User: The target is the peroxide-responsive repressor PerR, from Eubacteriales.

Target sequence: MAEKRNTKQKQVIYSVIKELKCHPTAQQLHQILMERGYNIGASTVYRVLADAVDDGIIMNVFSFDKNEHFDGNPVPHYHIICTKCGRIFDSHVPYDPEIDERGRLADEDFIISSHNLEYVGICPECQNEQE

Starting minibinder: SAQERLERRRRQPGMIRIRLKVRARGVEGSETFVLPPSEEGKLYDEVEKAARELKAKKEAEAAAKAAQ

A model of the two together, with the target as the first chain:
């Protein structure tokens, strides 16, 4: 029962995080799940998300305030971080895999395995609120 | 044009943050650096520099531990 329940809870978490565009924290995702009628513990949500990041199934992005946010789109892409509201948005700048290759030195034992890139600034909504 | 680039920069992010995940001889690590948007054209050079510096740092750390 616990193993079967954990598998169903994991599938629900994956389904919801993959549909969301808001790049939630684990706490925000937990709240969304509860609002949709799912009864999943907060610690389970965090553990499932952490494991999914480690497995490369989803991405994480750390906000300017260091809070961890999650992106259900596993296709490599970049983000924009708003320093005023802390929200994270997808960037339209194309992913550049050459960055990993540029870090490859003549020594084949030194490899950049991946990278993240974030544009840090002020989002359009926060720019409008500045007057 | 130069005017369009200047206006775009005023509305663009204040920095570009890059986090590299690296593997050297089976040891994983990460390195983070930032660029002002005006230096975006130097991104590849800065990645190469960061990779060399990280490798040198890891080699020095290994040598120091071996000397204990």
């Amino acid at each position: 029962m616990a193993e079967k329940r954990n598998t169903k809870q994991k599938q629900v978490i994956y389904s919801v995080i993959k549909e969301l565009k808001c790049h939630p924290t684990a706490q925000q995702l937990h709240q969304i799940l509860m609002e949709r009628g799912y009864n999943i513990g907060a610690s389970t949500v965090y553990r499932v998300l952490a494991d999914a990041v480690d497995d490369g199934i989803i991405m994480n992005v750390f906000s300017f305030d260091k809070n961890e946010h999650f992106d259900g789109n596993p296709v490599p892409h970049y983000h924009i971080i708003c320093t005023k509201c802390g929200r994270i948005f997808d960037s339209h700048v194309p992913y550049d895999p050459e960055i990993d290759e540029r870090g490859r030195l003549a020594d084949e034992d030194f490899i950049i395995s991946s990278h993240n890139l974030e544009y840090v600034g002020i989002c359009p909504e926060c720019q409008n609120e500045q007057e | 044009s130069a005017q369009e680039r200047l206006e775009r920069r005023r509305r663009q992010p204040g920095m570009i943050r890059i986090r590299l995940k690296v593997r050297a001889r089976g040891v994983e690590g990460s390195e983070t650096f930032v660029l002002p948007p005006s230096e975006e054209g130097k991104l590849y050079d800065e990645v190469e520099k960061a990779a060399r510096e990280l490798k040198a740092k890891k080699e020095a750390e290994a040598a120091a531990k071996a000397a204990q």

Every structure and binding outcome here is predicted from a scored model of the interface, not measured. What does I18R do to the binder?

Reply: I18, on the binder's first strand, rests against target L117. With arginine there, predicted affinity falls sharply, and no reliable bound structure emerges. A long, charged side chain probably suits this nonpolar spot poorly.

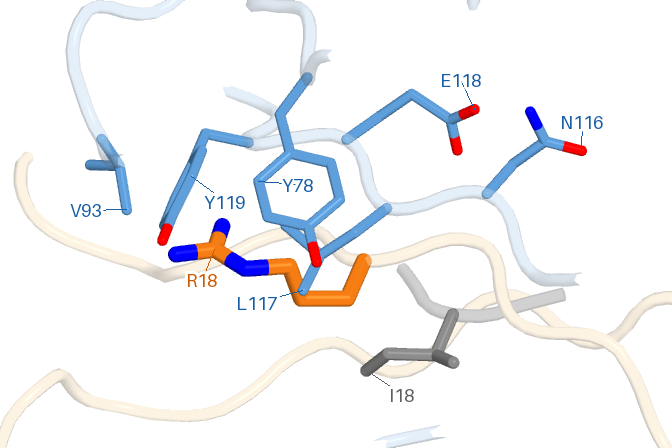
I18R, laid onto the earlier pose near target L117 and Y119, with the old side chain gray, the new one orange and target residues blue. Each close-up shows one of several predicted models, with close polar atoms joined by dashes; the text follows the consensus of the predictions, so the two can differ.

User: What about R19L, next along the strand?

Reply: R19 touches target F62, makes a backbone hydrogen bond with N116 and forms a salt bridge with E118. The design is predicted to bind more weakly. Its placement is uncertain, but leucine may be a poor match for the polar N116 and E118.

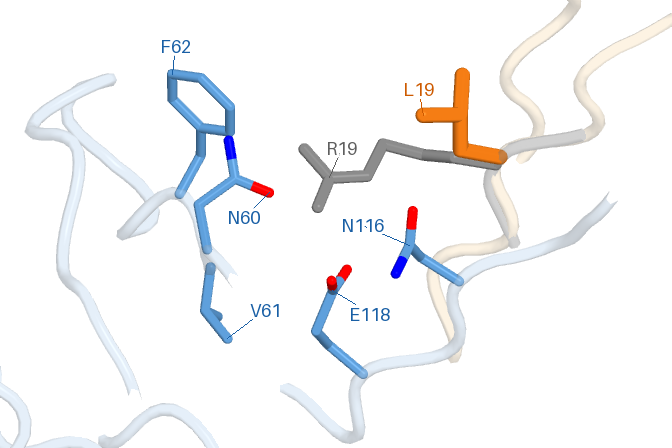
R19L beside target F62, N116 and E118.

User: How do R17N and Y44V fare together?

Reply: R17 hydrogen-bonds to the backbone of target F62 and E118 and pairs with the charge of E118. Binder Y44, on the second helix, hydrogen-bonds to target D96 and lies against E98, I99 and R102. This design is far inferior by the score, with no dependable pose. Both shorter side chains may fail to reach their partners, though neither edit can be singled out.

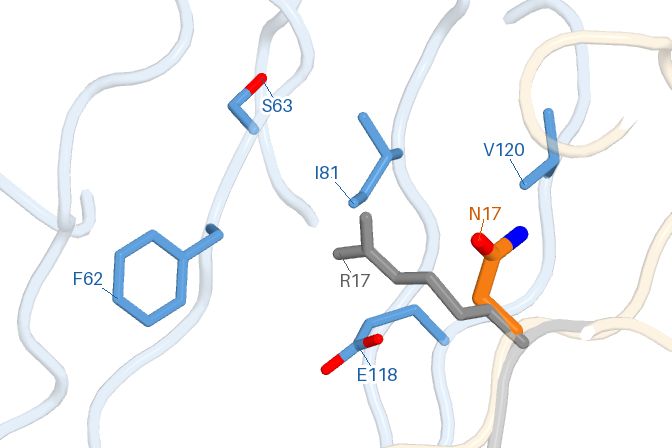
R17N near target F62, E118 and V120.

User: And A51W?

Reply: A51, on the same helix, sits against target G103. Predicted affinity falls steeply. The complex cannot be modelled with confidence; the likely problem is that tryptophan has no room where the two helices approach closely.

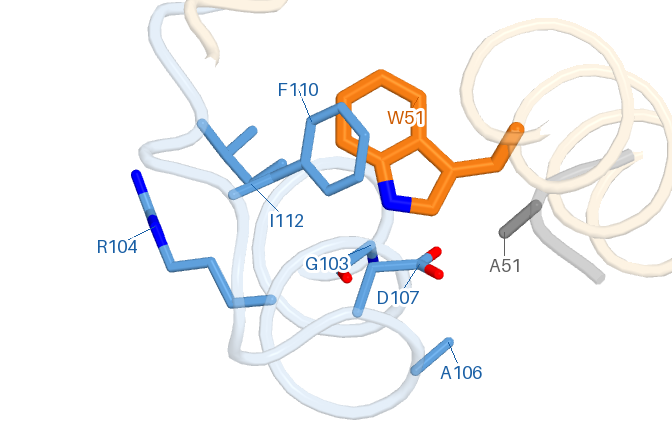
A51W with target G103, F110 and I112.

User: What happens with R17M plus L54Y?

Reply: R17 has its polar links to target F62 and E118, while binder L54 touches target F110. Predicted affinity is about unchanged, so the start remains the running best. M17 keeps the backbone bond to E118 and meets target F64 and V120, and Y54 still touches F110. Binder R25 loses its salt bridge to target D109. New nonpolar contacts may offset the lost charge pairs.

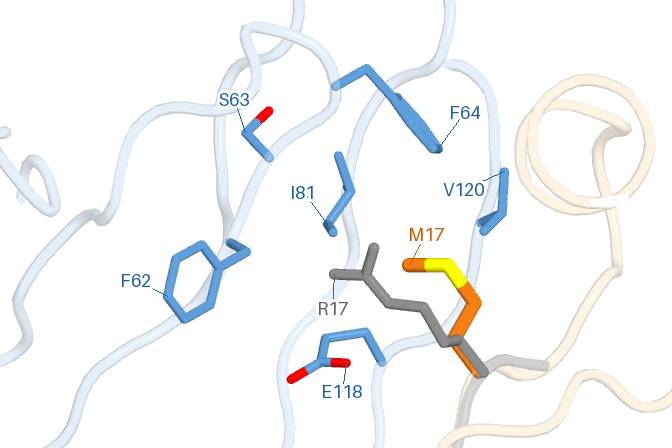
R17M among target F64, E118 and V120.

User: What does R19Y give?

Reply: It replaces the arginine that contacts target F62, N116 and E118, and the design is predicted to bind much more weakly. There is no trustworthy pose to inspect. Like leucine, tyrosine removes a positive charge near E118, and its rigid ring may be harder to accommodate.

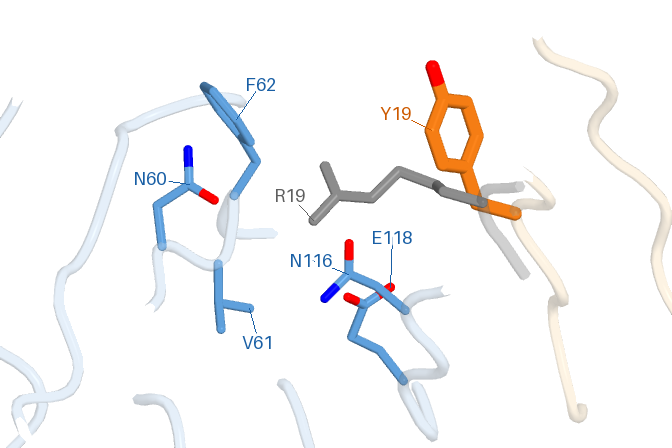
R19Y, laid onto the earlier pose, near target F62, N116 and E118.

User: How about R23V with R52M?

Reply: R23 pairs its backbone with target I111, and binder R52 only grazes target L105. The design is inferior by the score and cannot be placed reliably. The old contacts do not explain the loss, and either edit could be responsible.

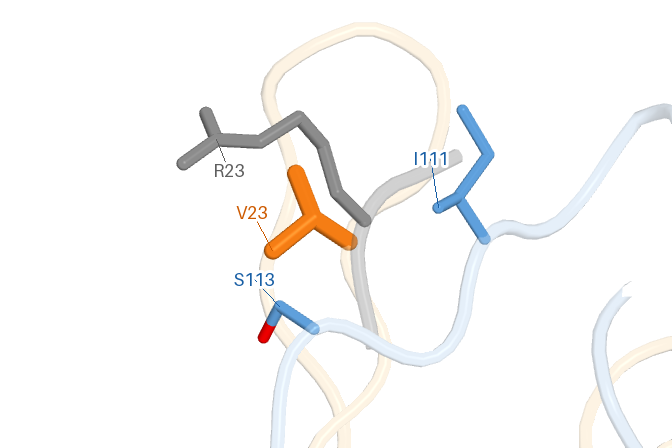
R23V beside target I111 and S113.

User: And R23H with V47S?

Reply: R23 has that backbone bond to target I111, while V47, on the binder's helix, nestles against target I99 and R102. Predicted affinity falls a long way, leaving the bound arrangement unclear. Small, polar serine may weaken the helix packing, but its effect cannot be separated from the histidine's.

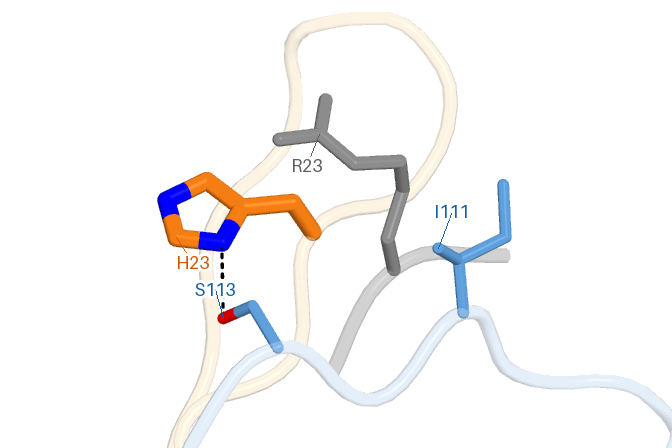
R23H beside target I111 and S113.

User: What does R23Y do alone?

Reply: Again, the old residue's contact is the backbone bond with target I111. The design is far inferior by the score and yields no convincing complex. The side chain evidently matters to the prediction, although the contacts do not show why.

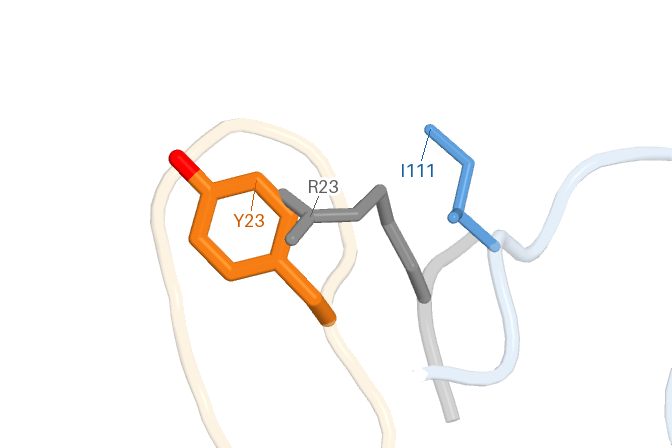
R23Y next to target I111.

User: What about A24L?

Reply: A24, at the end of the strand, touches target F110. The design is predicted to bind more tightly and becomes the running best. L24 reaches both D109 and F110 on the target, probably covering surface that alanine is too small to fill.

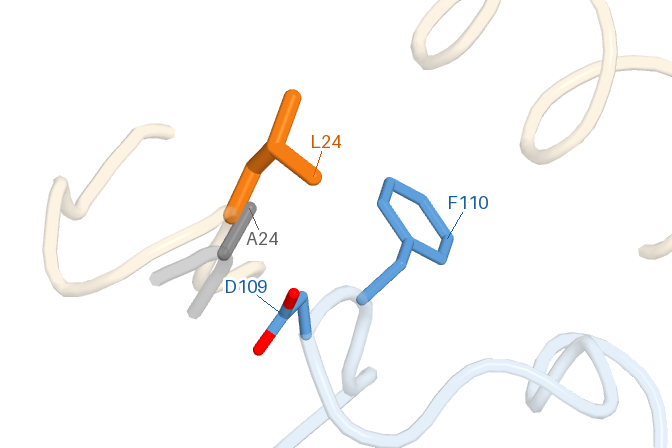
A24L with target D109 and F110.

User: With L24 in place, what does R25E do?

Reply: R25, in the loop after the strand, holds target D109 through a backbone hydrogen bond and a salt bridge. Predicted affinity falls. E25 puts a negative charge close to D109, so repulsion is the likely cause. Elsewhere, binder P13 gains contact with target I122, while binder E40 loses its hydrogen bond to target Y119.

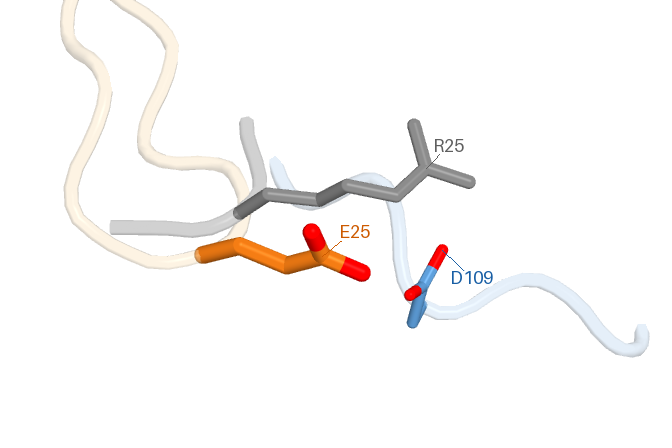
R25E near target D109, with the old binder laid onto the new pose.

User: And L20E?

Reply: L20 leans on target I112. The design is predicted to bind far more weakly, and its position on the target is unresolved. Pressing a carboxylate against a hydrophobic residue probably costs too much in lost hydration.

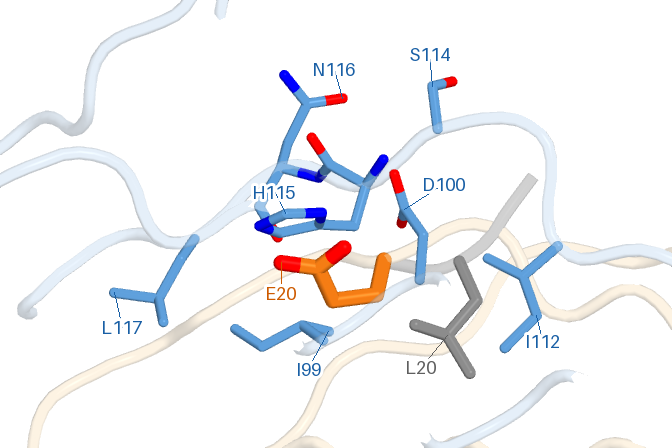
L20E, laid onto the earlier pose, among target I99, I112 and L117.

User: How does V22A fare?

Reply: In the running best, V22 touches target F110. Predicted affinity rises, and V22A is carried forward with A24L. A22 contacts both F110 and I112 of the target, and binder K21 gains a hydrogen bond to target N116. Binder R11 and P13 also make new contacts, though binder L20 leaves target I112. The smaller side chain may let the strand settle more comfortably.

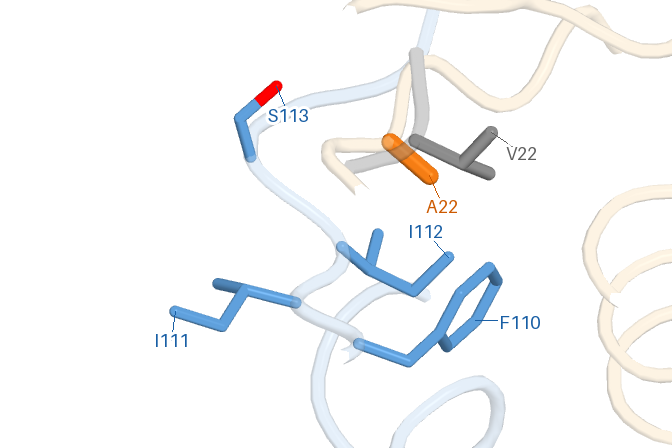
V22A beside target F110 and I112.

User: What about R19K together with K55T?

Reply: R19 now makes just its backbone bond with target N116. Binder K55 lies against target L105, D107 and F110, forming a salt bridge with D107. The design is far inferior by the score. K19 retains the backbone bond, but T55 keeps only F110, and binder R25 lets go of target D109. Losing lysine's reach and charge at 55 is a plausible cause, though the edits are not separated.

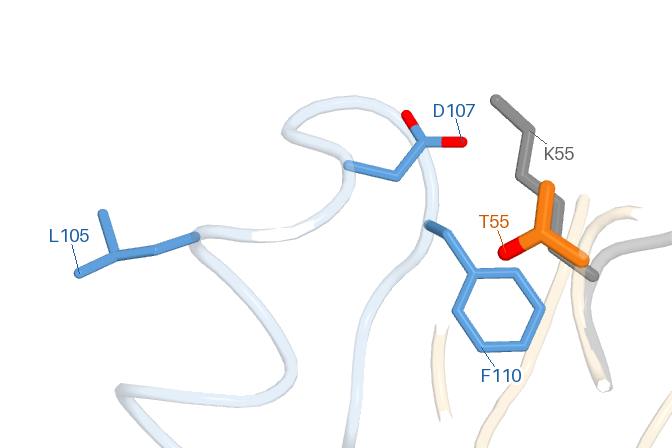
K55T with target L105, D107 and F110.

User: What does L24K do?

Reply: L24 covers target D109 and F110. With lysine, the design is predicted to bind more weakly. K24 touches D109 without forming a salt bridge and loses F110, while binder R25 loses its backbone bond to D109. Nonpolar contact with the ring seems more useful here than a positive charge.

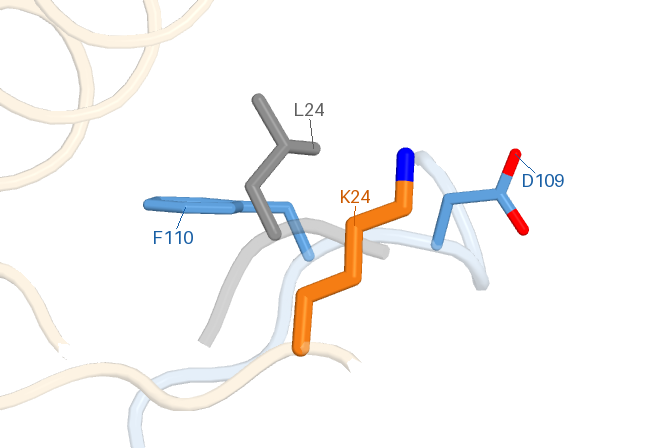
L24K near target D109 and F110, with the old binder laid onto the new pose.

User: And A51L?

Reply: A51 now fits against target G103, L105 and F110. Predicted affinity falls sharply. L51 trades target L105 for I112, while binder K21 loses hydrogen bonds to target S113 and N116, and binder R25 loses its bond to target D109. As with tryptophan, bulk is the likely trouble, here apparently disturbing the neighbouring strand pairing.

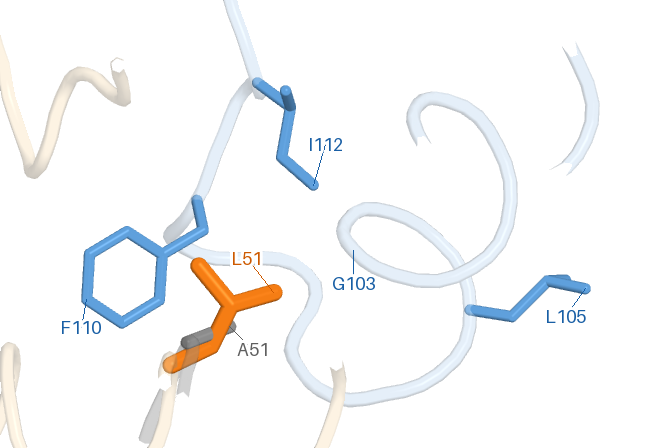
A51L among target G103, L105, F110 and I112.

User: How do R17Q and E48I do as a pair?

Reply: R17 bonds to target F62 and E118, and binder E48 rests on target R102. The design is about level by the score, so the running best stands. Q17 keeps the bonds to the target backbone and replaces the E118 salt bridge with a hydrogen bond, while I48 only brushes target R102 and L105. Neither original charge appears essential, though shifts in nearby contacts may be compensating.

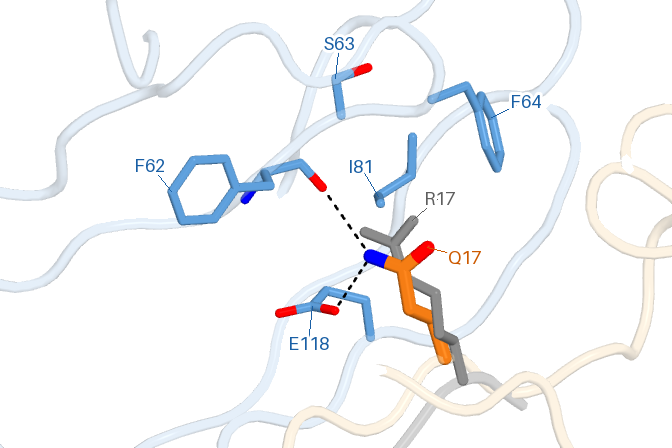
R17Q near target F62 and E118.

User: What happens with P37V and K58L?

Reply: Neither P37, in a binder loop, nor K58, on its second helix, has a consistent target contact. The design is superior by the score, and both edits join the running best. V37 now meets target Y119, and L58 skims target F110. Binder E48 gains target L105, while binder R11 and P13 lose their contacts. The added nonpolar packing may help, but neither edit can take the credit alone.

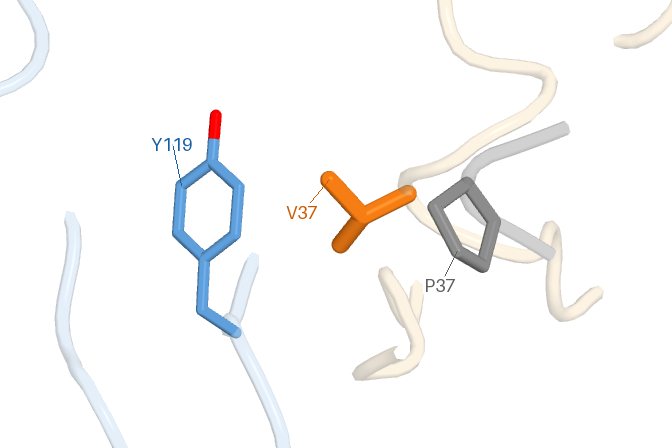
P37V next to target Y119.

User: And L6M with A22I?

Reply: L6, on the binder's first helix, makes no lasting contact, while A22 touches target F110 and I112. Predicted affinity falls. M6 stays uninvolved and I22 keeps the same partners. Some contacts return, including the salt bridge from binder R25 to target D109, but binder A51 loses target G103 and L105, and binder R52 also loses L105. Bulk at 22 may prop the helix away, which fits alanine outscoring valine, though an effect of L6M is not excluded.

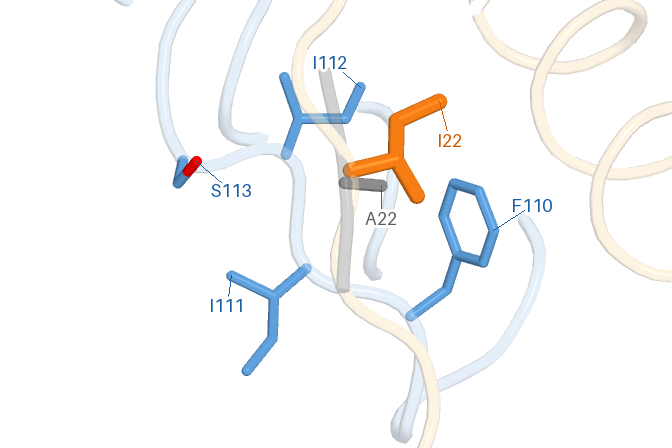
A22I beside target F110 and I112.

User: Which design is best overall, and what does this target want from a binder?

Reply: The best carries A24L, V22A, P37V and K58L. It is predicted to bind much more tightly than the start, and its interface is modelled with confidence.

Best design: SAQERLERRRRQPGMIRIRLKARLRGVEGSETFVLPVSEEGKLYDEVEKAARELKAKLEAEAAAKAAQ

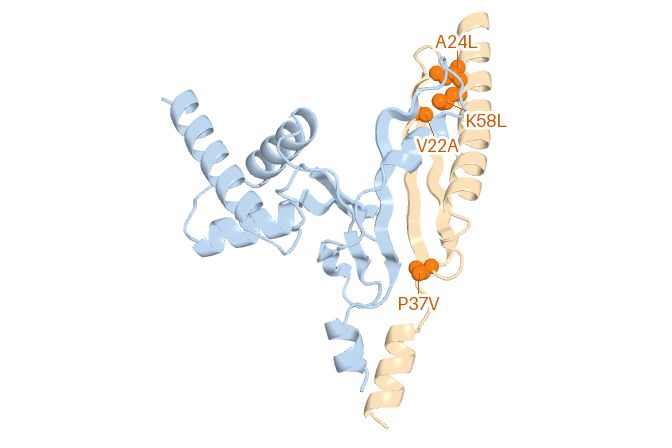
The whole final complex, with the target pale blue, the binder pale orange and side chains that differ from the start as orange spheres.

The predictions favor a binder strand, M15 to R23, that pairs its backbone with the target strand running from I111 to V120. Along it they favor nonpolar I18 and L20, a small alanine at 22, and leucine at 24 against target F110. Arginine scores best among the residues tried at binder positions 19, 23 and 25, although the final contacts do not fully explain this. Position 17 looks more flexible, accepting methionine or glutamine in paired edits.

The binder's second helix supplies most of the remaining interface. Its Y44 and V47 cover the target patch from D96 to R102, its A51 fits closely against target G103, and its K55 pairs with target D107. Designs that shorten 44, 47 or 55 score far lower, always alongside another edit. Nonpolar residues at binder 37 and 58, near target Y119 and F110, are favored as a pair.

On the binder, the predictions argue against arginine at 18, glutamate at 20 or 25, lysine at 24, tyrosine at 19 or 23, and added bulk at 51 and probably 22.